The target is a UPF0033 domain-containing protein from Pseudomonadota, with the sequence: MGLFGGKKQTATPATASQVALDDGRSVNVDEWVDCLGDSCPRPQLMTKKALGKAASGQIVGVKIDNPTSYEAVLAMLPELGGTLLGSPKGERGWQVVIRRN

The starting design is a 69-residue minibinder: SDEEDEKFIINFLPKFLRRKAEEEGLLSERIKKDIKNILDFIEREFKSPELKREAYNAVIKVIKELENN

The two are predicted to dock like this:
Amino acid sequence: MGLFGGKKQTATPATASQVALDDGRSVNVDEWVDCLGDSCPRPQLMTKKALGKAASGQIVGVKIDNPTSYEAVLAMLPELGGTLLGSPKGERGWQVVIRRN
Amino acid sequence: SDEEDEKFIINFLPKFLRRKAEEEGLLSERIKKDIKNILDFIEREFKSPELKREAYNAVIKVIKELENN
Repeated sequence: MGLFGGKKQTATPATASQVALDDGRSVNVDEWVDCLGDSCPRPQLMTKKALGKAASGQIVGVKIDNPTSYEAVLAMLPELGGTLLGSPKGERGWQVVIRRN
Repeated sequence: SDEEDEKFIINFLPKFLRRKAEEEGLLSERIKKDIKNILDFIEREFKSPELKREAYNAVIKVIKELENN
């Protein structure tokens, strides 16, 4: 088991890595970006930075509760090199799930 | 880089403000709040004095355009 040398019990947030999309798919999010409570321009900038750091195929999740920022982020994804997989609601606002192209 | 981030913001702000004005009407209370938040962000987070000035000017230019249209 290697409980003390393994990664499984490092008090990591093992919760919230997996997101159920509205189309029935379940995806694991590689990087979360917390933009709850934020307004323009921070959600757009943080999304750009996260996608720029992600390797091709990685999944970025962005938590947004401002409707205007949410729509702005969706509109810029092609420009940022991301493909929208879904944006299911979270406890607050949306969880925008993006695959880095 | 900080400079790349600042240039990104300068480029997208006019597009964002114009789109929001089209959706909600000119100088709604929500767009005024967005503008205040944007200006506060520029003042607080921009490190380049030149790019900070460019960012302020970009916002001001769009506001003047929206007021005239």

The target site combines a loop (S39, C40, P41) with helical surfaces bearing the nonpolar residues L45, A72, M76 and L80, the polar Q44 and T68, and charged residues including K48, K49 and E71. The starting binder meets it with E4, D5, F8, I9, F12 and F16 from helix 1, and R30, N37, I38 and F41 from helix 2. All structures and binding effects described here are computed predictions, and none has been measured. Each mutant is made from and compared with the running best, initially the starting design, and replacements always refer to the binder.

The first mutant combines F8E, I9T and E23M, all in helix 1, and is strongly disfavored by the calculation. In the starting binder, F8 lies against target L45, K48, M76 and L80, I9 touches target P41, and E23 sits near the like charge of target E71. The mutant cannot be placed reliably, so its contacts are unknown. Putting a carboxylate into the largely nonpolar surroundings of position 8 is a plausible cost, although the three replacements cannot be separated.

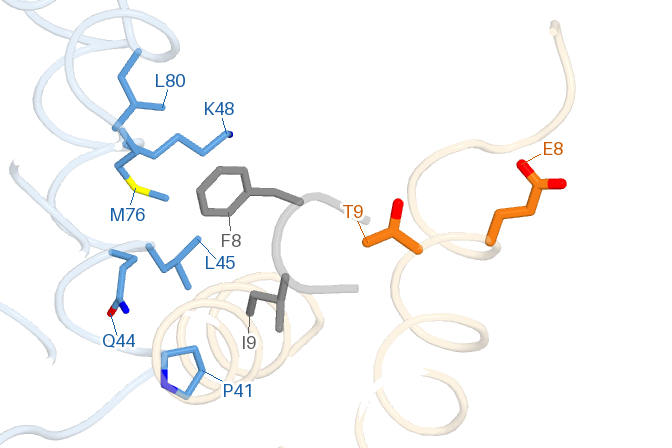
F8E and I9T, laid onto the earlier pose near target P41, L45, K48 and M76, with old side chains gray, new ones orange and target residues blue. Each close-up shows one of several predicted models, with close polar atoms joined by dashes; the text goes by what most predictions agree on, which may be fewer bonds.

Pairing I9Y with F16Y also gives a large predicted loss. Binder F16, further along helix 1, originally rests against target C40, T68 and A72. Tyrosine adds a hydroxyl there and a much larger side chain at position 9, beside target P41. Either could disturb a close fit, but no dependable model of the complex is available to distinguish them.

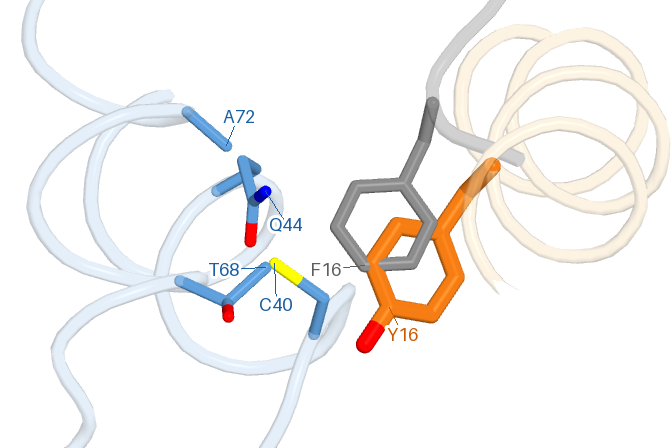
F16Y with target C40, Q44, T68 and A72.

On its own, I9M is disfavored. The methionine keeps the contact with target P41 and also reaches target L45. Around it, binder F8 loses target L45, F16 loses target A72, and I38 trades target C40 for P41, while binder L13 and F41 gain target P41 and R42, respectively. The longer, more flexible side chain may compete with F8 for the same surface, so the added contacts need not amount to a better fit.

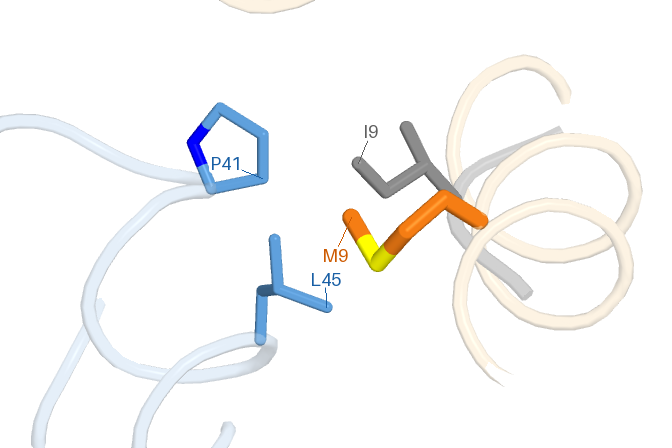
I9M beside target P41 and L45.

L13Y with R19N is strongly disfavored by the calculation. Both helix 1 residues start at the margin of the interface, L13 grazing target C40 and P41, and R19 grazing target A75. The mutant has no well-defined binding mode. Such slight original contacts do not explain the loss, although a tyrosine might crowd the target loop.

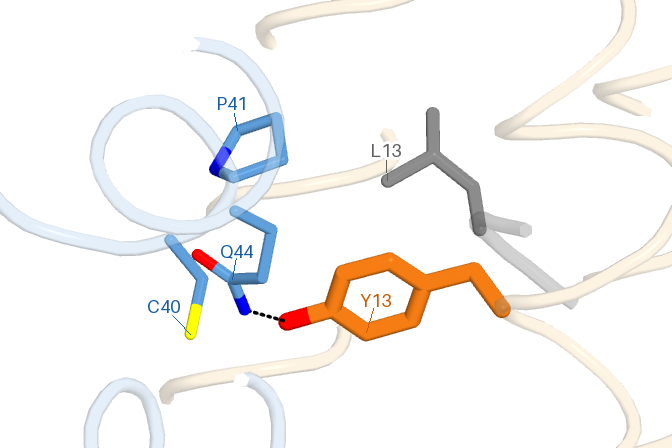
L13Y near target C40, P41 and Q44.

The mutant carrying I9W, R19E and F41M falls far below the running best. Binder I9 and F41 originally approach target P41 from different helices, and this mutant enlarges the first, removes the ring of the second and reverses the charge at position 19. Its placement is uncertain. Disrupted packing around the proline is one possible cause, and the charge reversal is another.

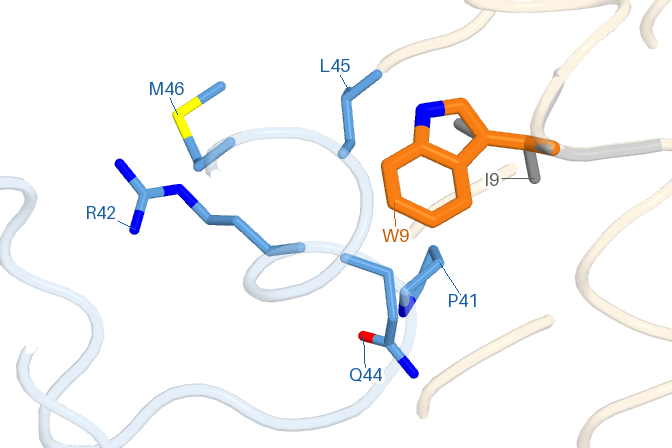
I9W, laid onto the earlier pose, with target P41, R42, Q44, L45 and M46.

Together, E4W and F16V are heavily disfavored. The first removes the carboxylate that forms a salt bridge from the start of helix 1 to target K48. The second leaves a short, branched side chain where a ring spanned target C40, T68 and A72. Valine also suits helices less well, but without a trustworthy pose these remain only candidate explanations.

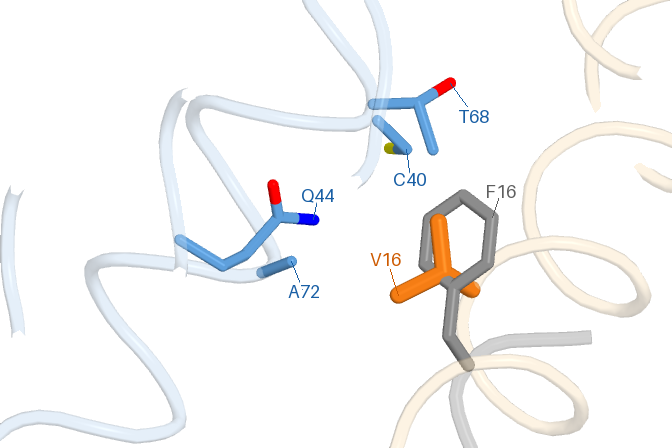
F16V facing target C40, Q44, T68 and A72.

Three helix 2 replacements, D34T, N37T and F41L, produce another large computed loss. In the starting binder, D34 only brushes target T68, whereas N37 and F41 lie against target S39 and P41. No reliable arrangement emerges for the mutant. Two β-branched threonines could weaken the helix, and leucine may cover the proline less well than a flat ring does.

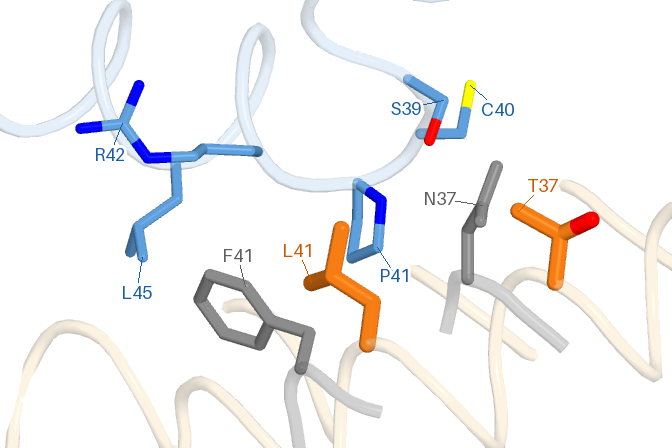
F41L and N37T with target S39, C40, P41, R42 and L45.

The combination of D5S, F12L and F16N is strongly disfavored by the calculation. Binder D5 originally forms salt bridges with target K48 and K49, and F12, in the middle of the helix 1 face, contacts target C40, P41, Q44 and M76. The mutant, whose contacts cannot be assigned, gives up a charge and two aromatic rings at once. That probably strips too much from this face, but it does not show that each replacement is harmful individually.

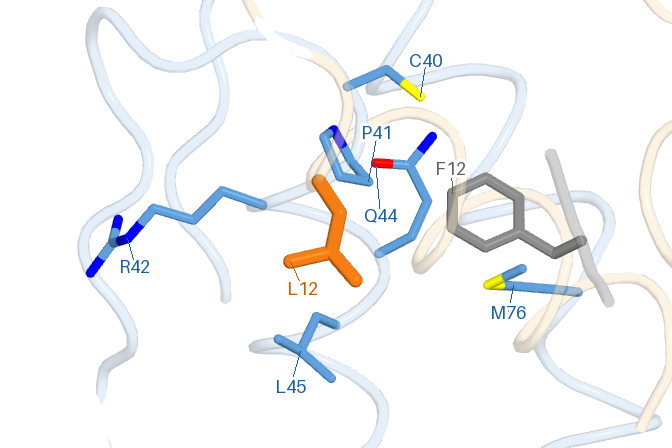
F12L, laid onto the earlier pose, among target C40, P41, Q44 and M76.

With F8I and F16Y, the prediction is again far worse. Isoleucine has less reach than the ring that extends to target M76 and L80, and tyrosine brings a polar group toward target C40, T68 and A72. The binding geometry is unresolved. Both mutants containing F16Y fare badly, which casts suspicion on the hydroxyl, although each also carries another replacement.

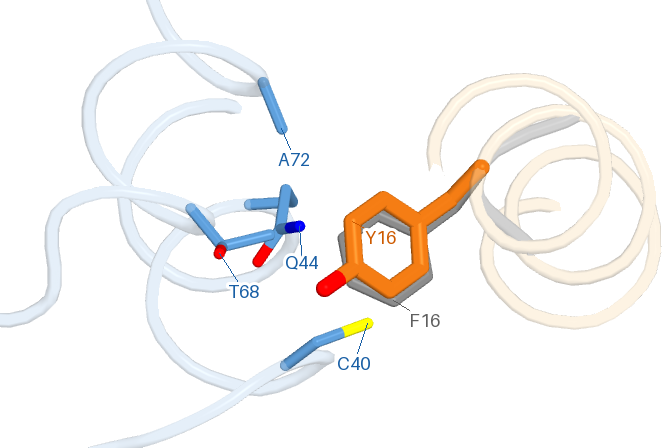
F16Y, laid onto the earlier pose, beside target C40, Q44, T68 and A72.

The single replacement F16G is strongly disfavored. Where phenylalanine contacts target C40, T68 and A72, glycine retains only a glancing approach to T68, and binder F12 loses target C40 as well. A new contact from binder L13 to target P41 and a salt bridge from binder K20 to target E71 do not compensate. This isolates position 16 as important, probably because the ring fills space against the target, though glycine may also loosen the helix.

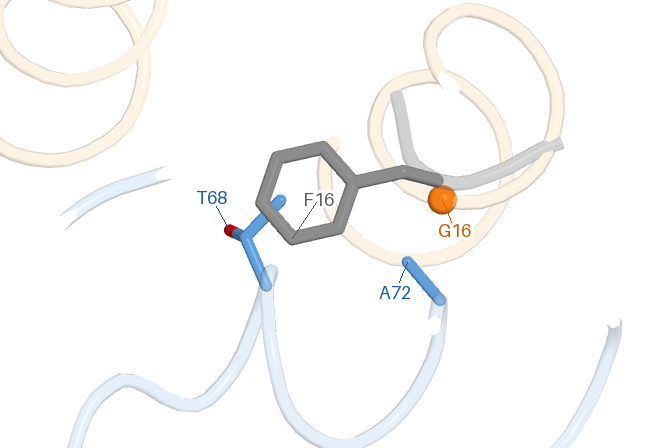
F16G with target T68 and A72, the old binder laid onto the new pose.

For E4Q, D5E and F41W together, the calculation gives a steep decline. Binder E4 and D5 originally pair with target K48, and D5 also with target K49. The mutant neutralizes one acid, lengthens the other and enlarges the ring beside target P41. Its position on the target is in doubt, so poorer charge pairing and crowding at the proline cannot be told apart as causes.

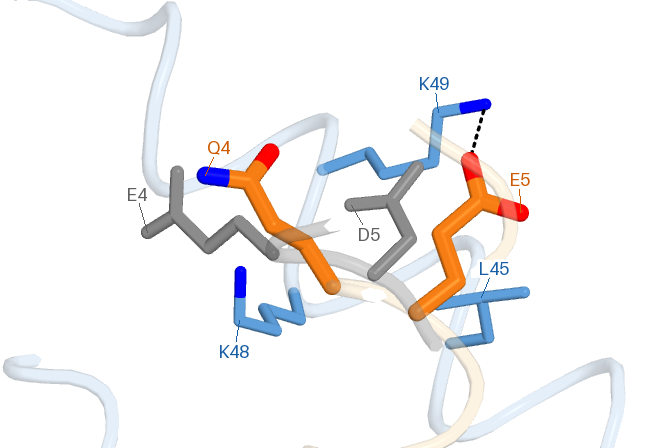
D5E and E4Q near target L45, K48 and K49.

Combining F16W and F41L is disfavored by a wide margin. The ring facing target C40 and A72 grows, the ring against target P41 disappears, and the complex can no longer be modelled with confidence. Tryptophan may be too large for this spot, but F41L, also present in an earlier unfavorable mutant, could equally be responsible.

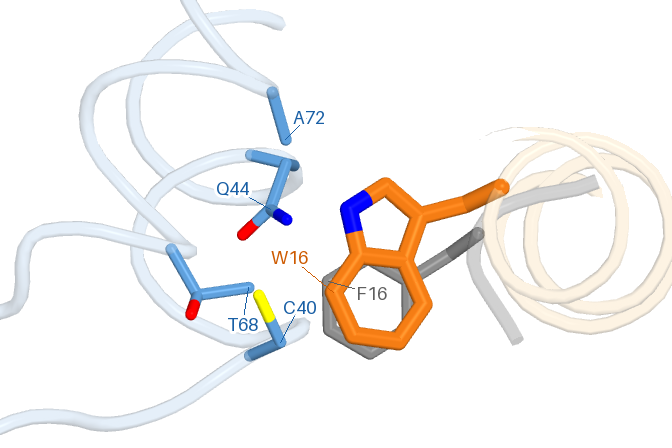
F16W with target C40, Q44, T68 and A72.

Made alone, F8W is favored by the calculation and becomes the running best. Tryptophan keeps the contacts with target L45, K48 and M76, gives up target L80 and gains target Q44, while binder L13 settles against target P41. The broader indole ring probably covers this patch more fully, including the aliphatic parts of the glutamine and lysine side chains. F8W is carried forward.

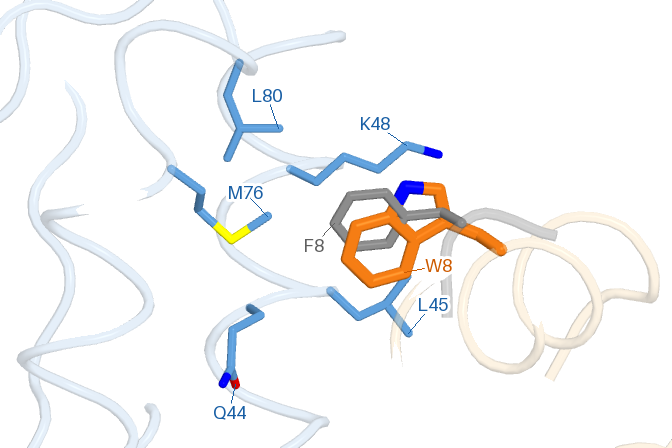
F8W among target Q44, L45, K48, M76 and L80.

Adding F16L and R30P is disfavored. Leucine at position 16 still touches target C40 but no longer T68 or A72, and binder F12 loses target C40. In the running best, binder R30 makes a hydrogen bond to target T68 and a salt bridge with target E71, and proline keeps neither. Binder K20 picks up a hydrogen bond to T68, which seems too little to offset the lost packing and polar contacts. The share due to each replacement is unknown.

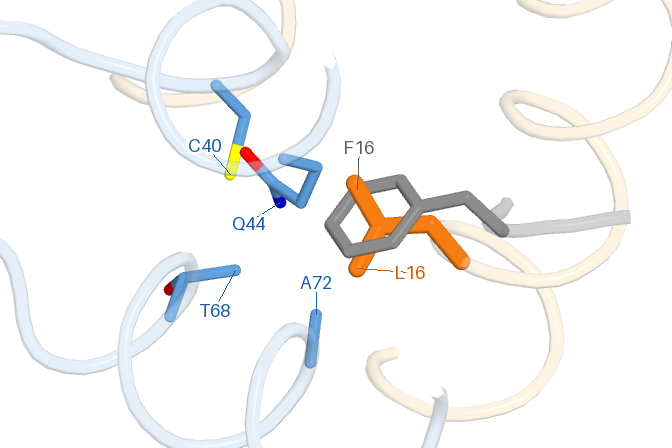
F16L facing target C40, Q44, T68 and A72.

The helix 2 pair D34L and N37D is favored, and both join F8W in the running best. Binder D34, which hydrogen-bonds to target T68 in the F8W design, gives way to a leucine lying against both target C40 and T68. Aspartate at position 37 touches target S39 just as asparagine does. Meanwhile, binder F12 and I38 lose target C40, and F16 loses target T68. Leucine may take over that surface with a better nonpolar fit, but the gain belongs to the pair, since neither replacement is tested alone.

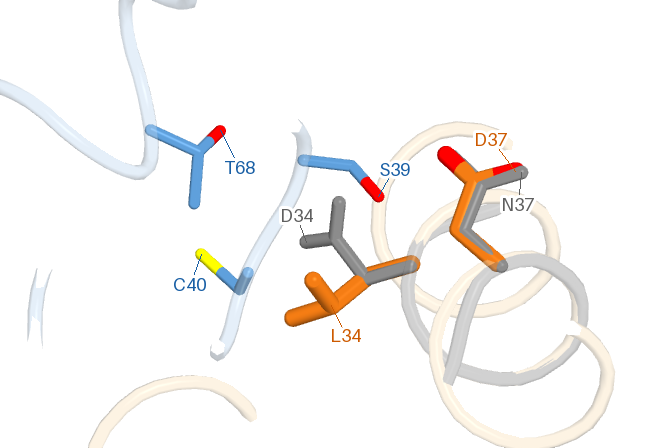
D34L and N37D with target S39, C40 and T68, the old binder laid onto the new pose.

The charge reversal E23K leaves the prediction essentially unchanged and is not kept. It removes the carboxylate near target E71, but the lysine finds no lasting partner on the target. Elsewhere, binder I9 gains a contact with target L45. The like-charge pair probably costs little, perhaps because water screens it at the edge of the interface.

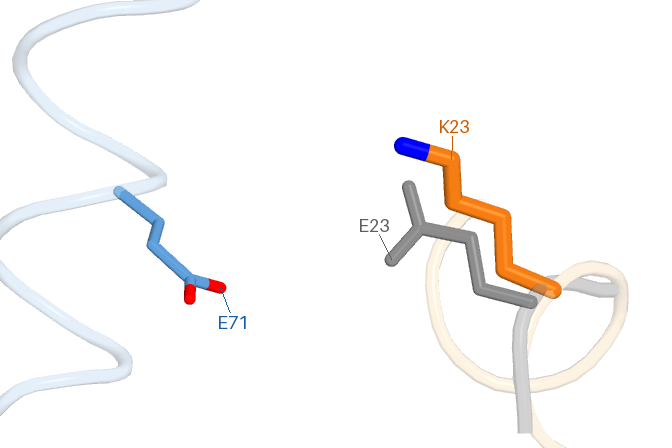
E23K near target E71.

The helix 1 replacements I9V, F12L and K15R are together favored by the calculation, and all three enter the running best. Position 9 exchanges its contact with target P41 for one with target L45. Leucine at position 12 keeps target Q44 and M76 and lets go of P41. Where binder K15 hardly reaches target E79, arginine forms a salt bridge with it. That charge pair is a plausible source of the gain, and smaller side chains may also fit better beside binder W8, but no mutant separates these effects. F12L, earlier part of a strongly disfavored mutant, is at least tolerated in this setting.

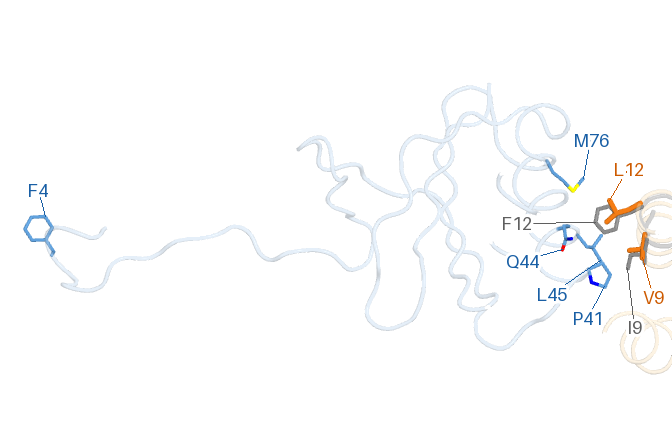
F12L and I9V with target P41, Q44, L45 and M76.

D5W with K20Q is disfavored, leaving the running best as it is. Tryptophan lies against target L45, K48 and K49 and hydrogen-bonds to the L45 backbone, but the salt bridge from binder D5 to target K49 is gone, as is the one from binder K20 to target E71. The binder also shifts: its W8 and L12 lose target Q44 and L13 loses target P41, while W8, F16 and F41 gain target L80, P41 and L45, respectively. The new packing apparently does not repay the lost charge pairs and the displacement.

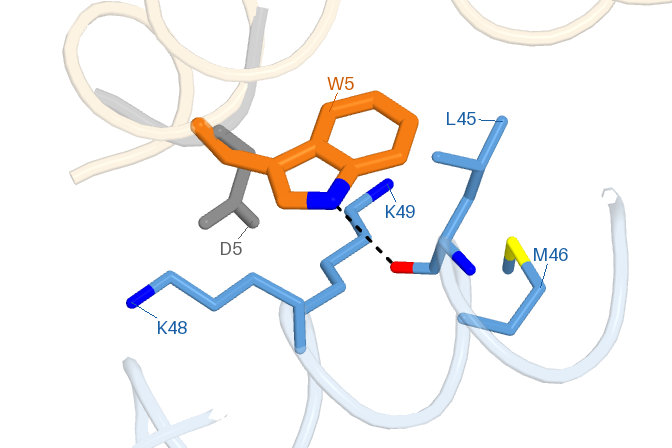
D5W with target L45, M46, K48 and K49, the old binder laid onto the new pose.

The best design overall carries F8W, I9V, F12L, K15R, D34L and N37D. The calculation strongly favors it over the starting design, and its interface is modelled with confidence. Its sequence is: SDEEDEKWVINLLPRFLRRKAEEEGLLSERIKKLIKDILDFIEREFKSPELKREAYNAVIKVIKELENN

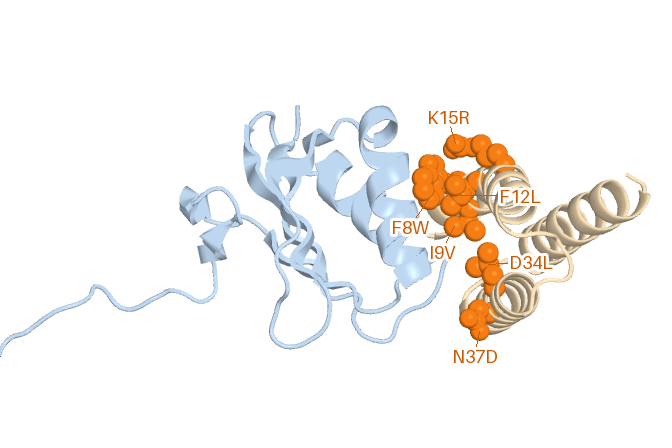
The final complex, with the target pale blue, the binder pale orange and the side chains that differ from the start as orange spheres.

Against this target, the predictions favor a nonpolar helix 1 face anchored by two aromatic residues: tryptophan at binder position 8, against target Q44, L45, K48 and M76, and phenylalanine at position 16, against target C40 and A72. Single replacements support both, and every mutant that changes F16 is disfavored. Between them, the best design uses the modest aliphatic side chains V9, L12 and L13. On helix 2, it covers the target loop with L34 at target C40, D37 at target S39 and the ring of F41 at target P41 and R42.

Around this core, the predictions favor complementary charges, with binder D5 opposite target K49, R15 opposite target E79, and R19 and K20 opposite target E71, although none of these pairs is tested alone. Reversing the charge at binder position 23 brings no computed benefit. The clearest things to avoid are stripping the side chain from position 16 and lengthening position 9 to methionine. Combined mutants also argue, less directly, against a charged or smaller residue at position 8, aromatic residues at positions 9 and 13, replacing F41, and trading peripheral salt bridges for extra bulk.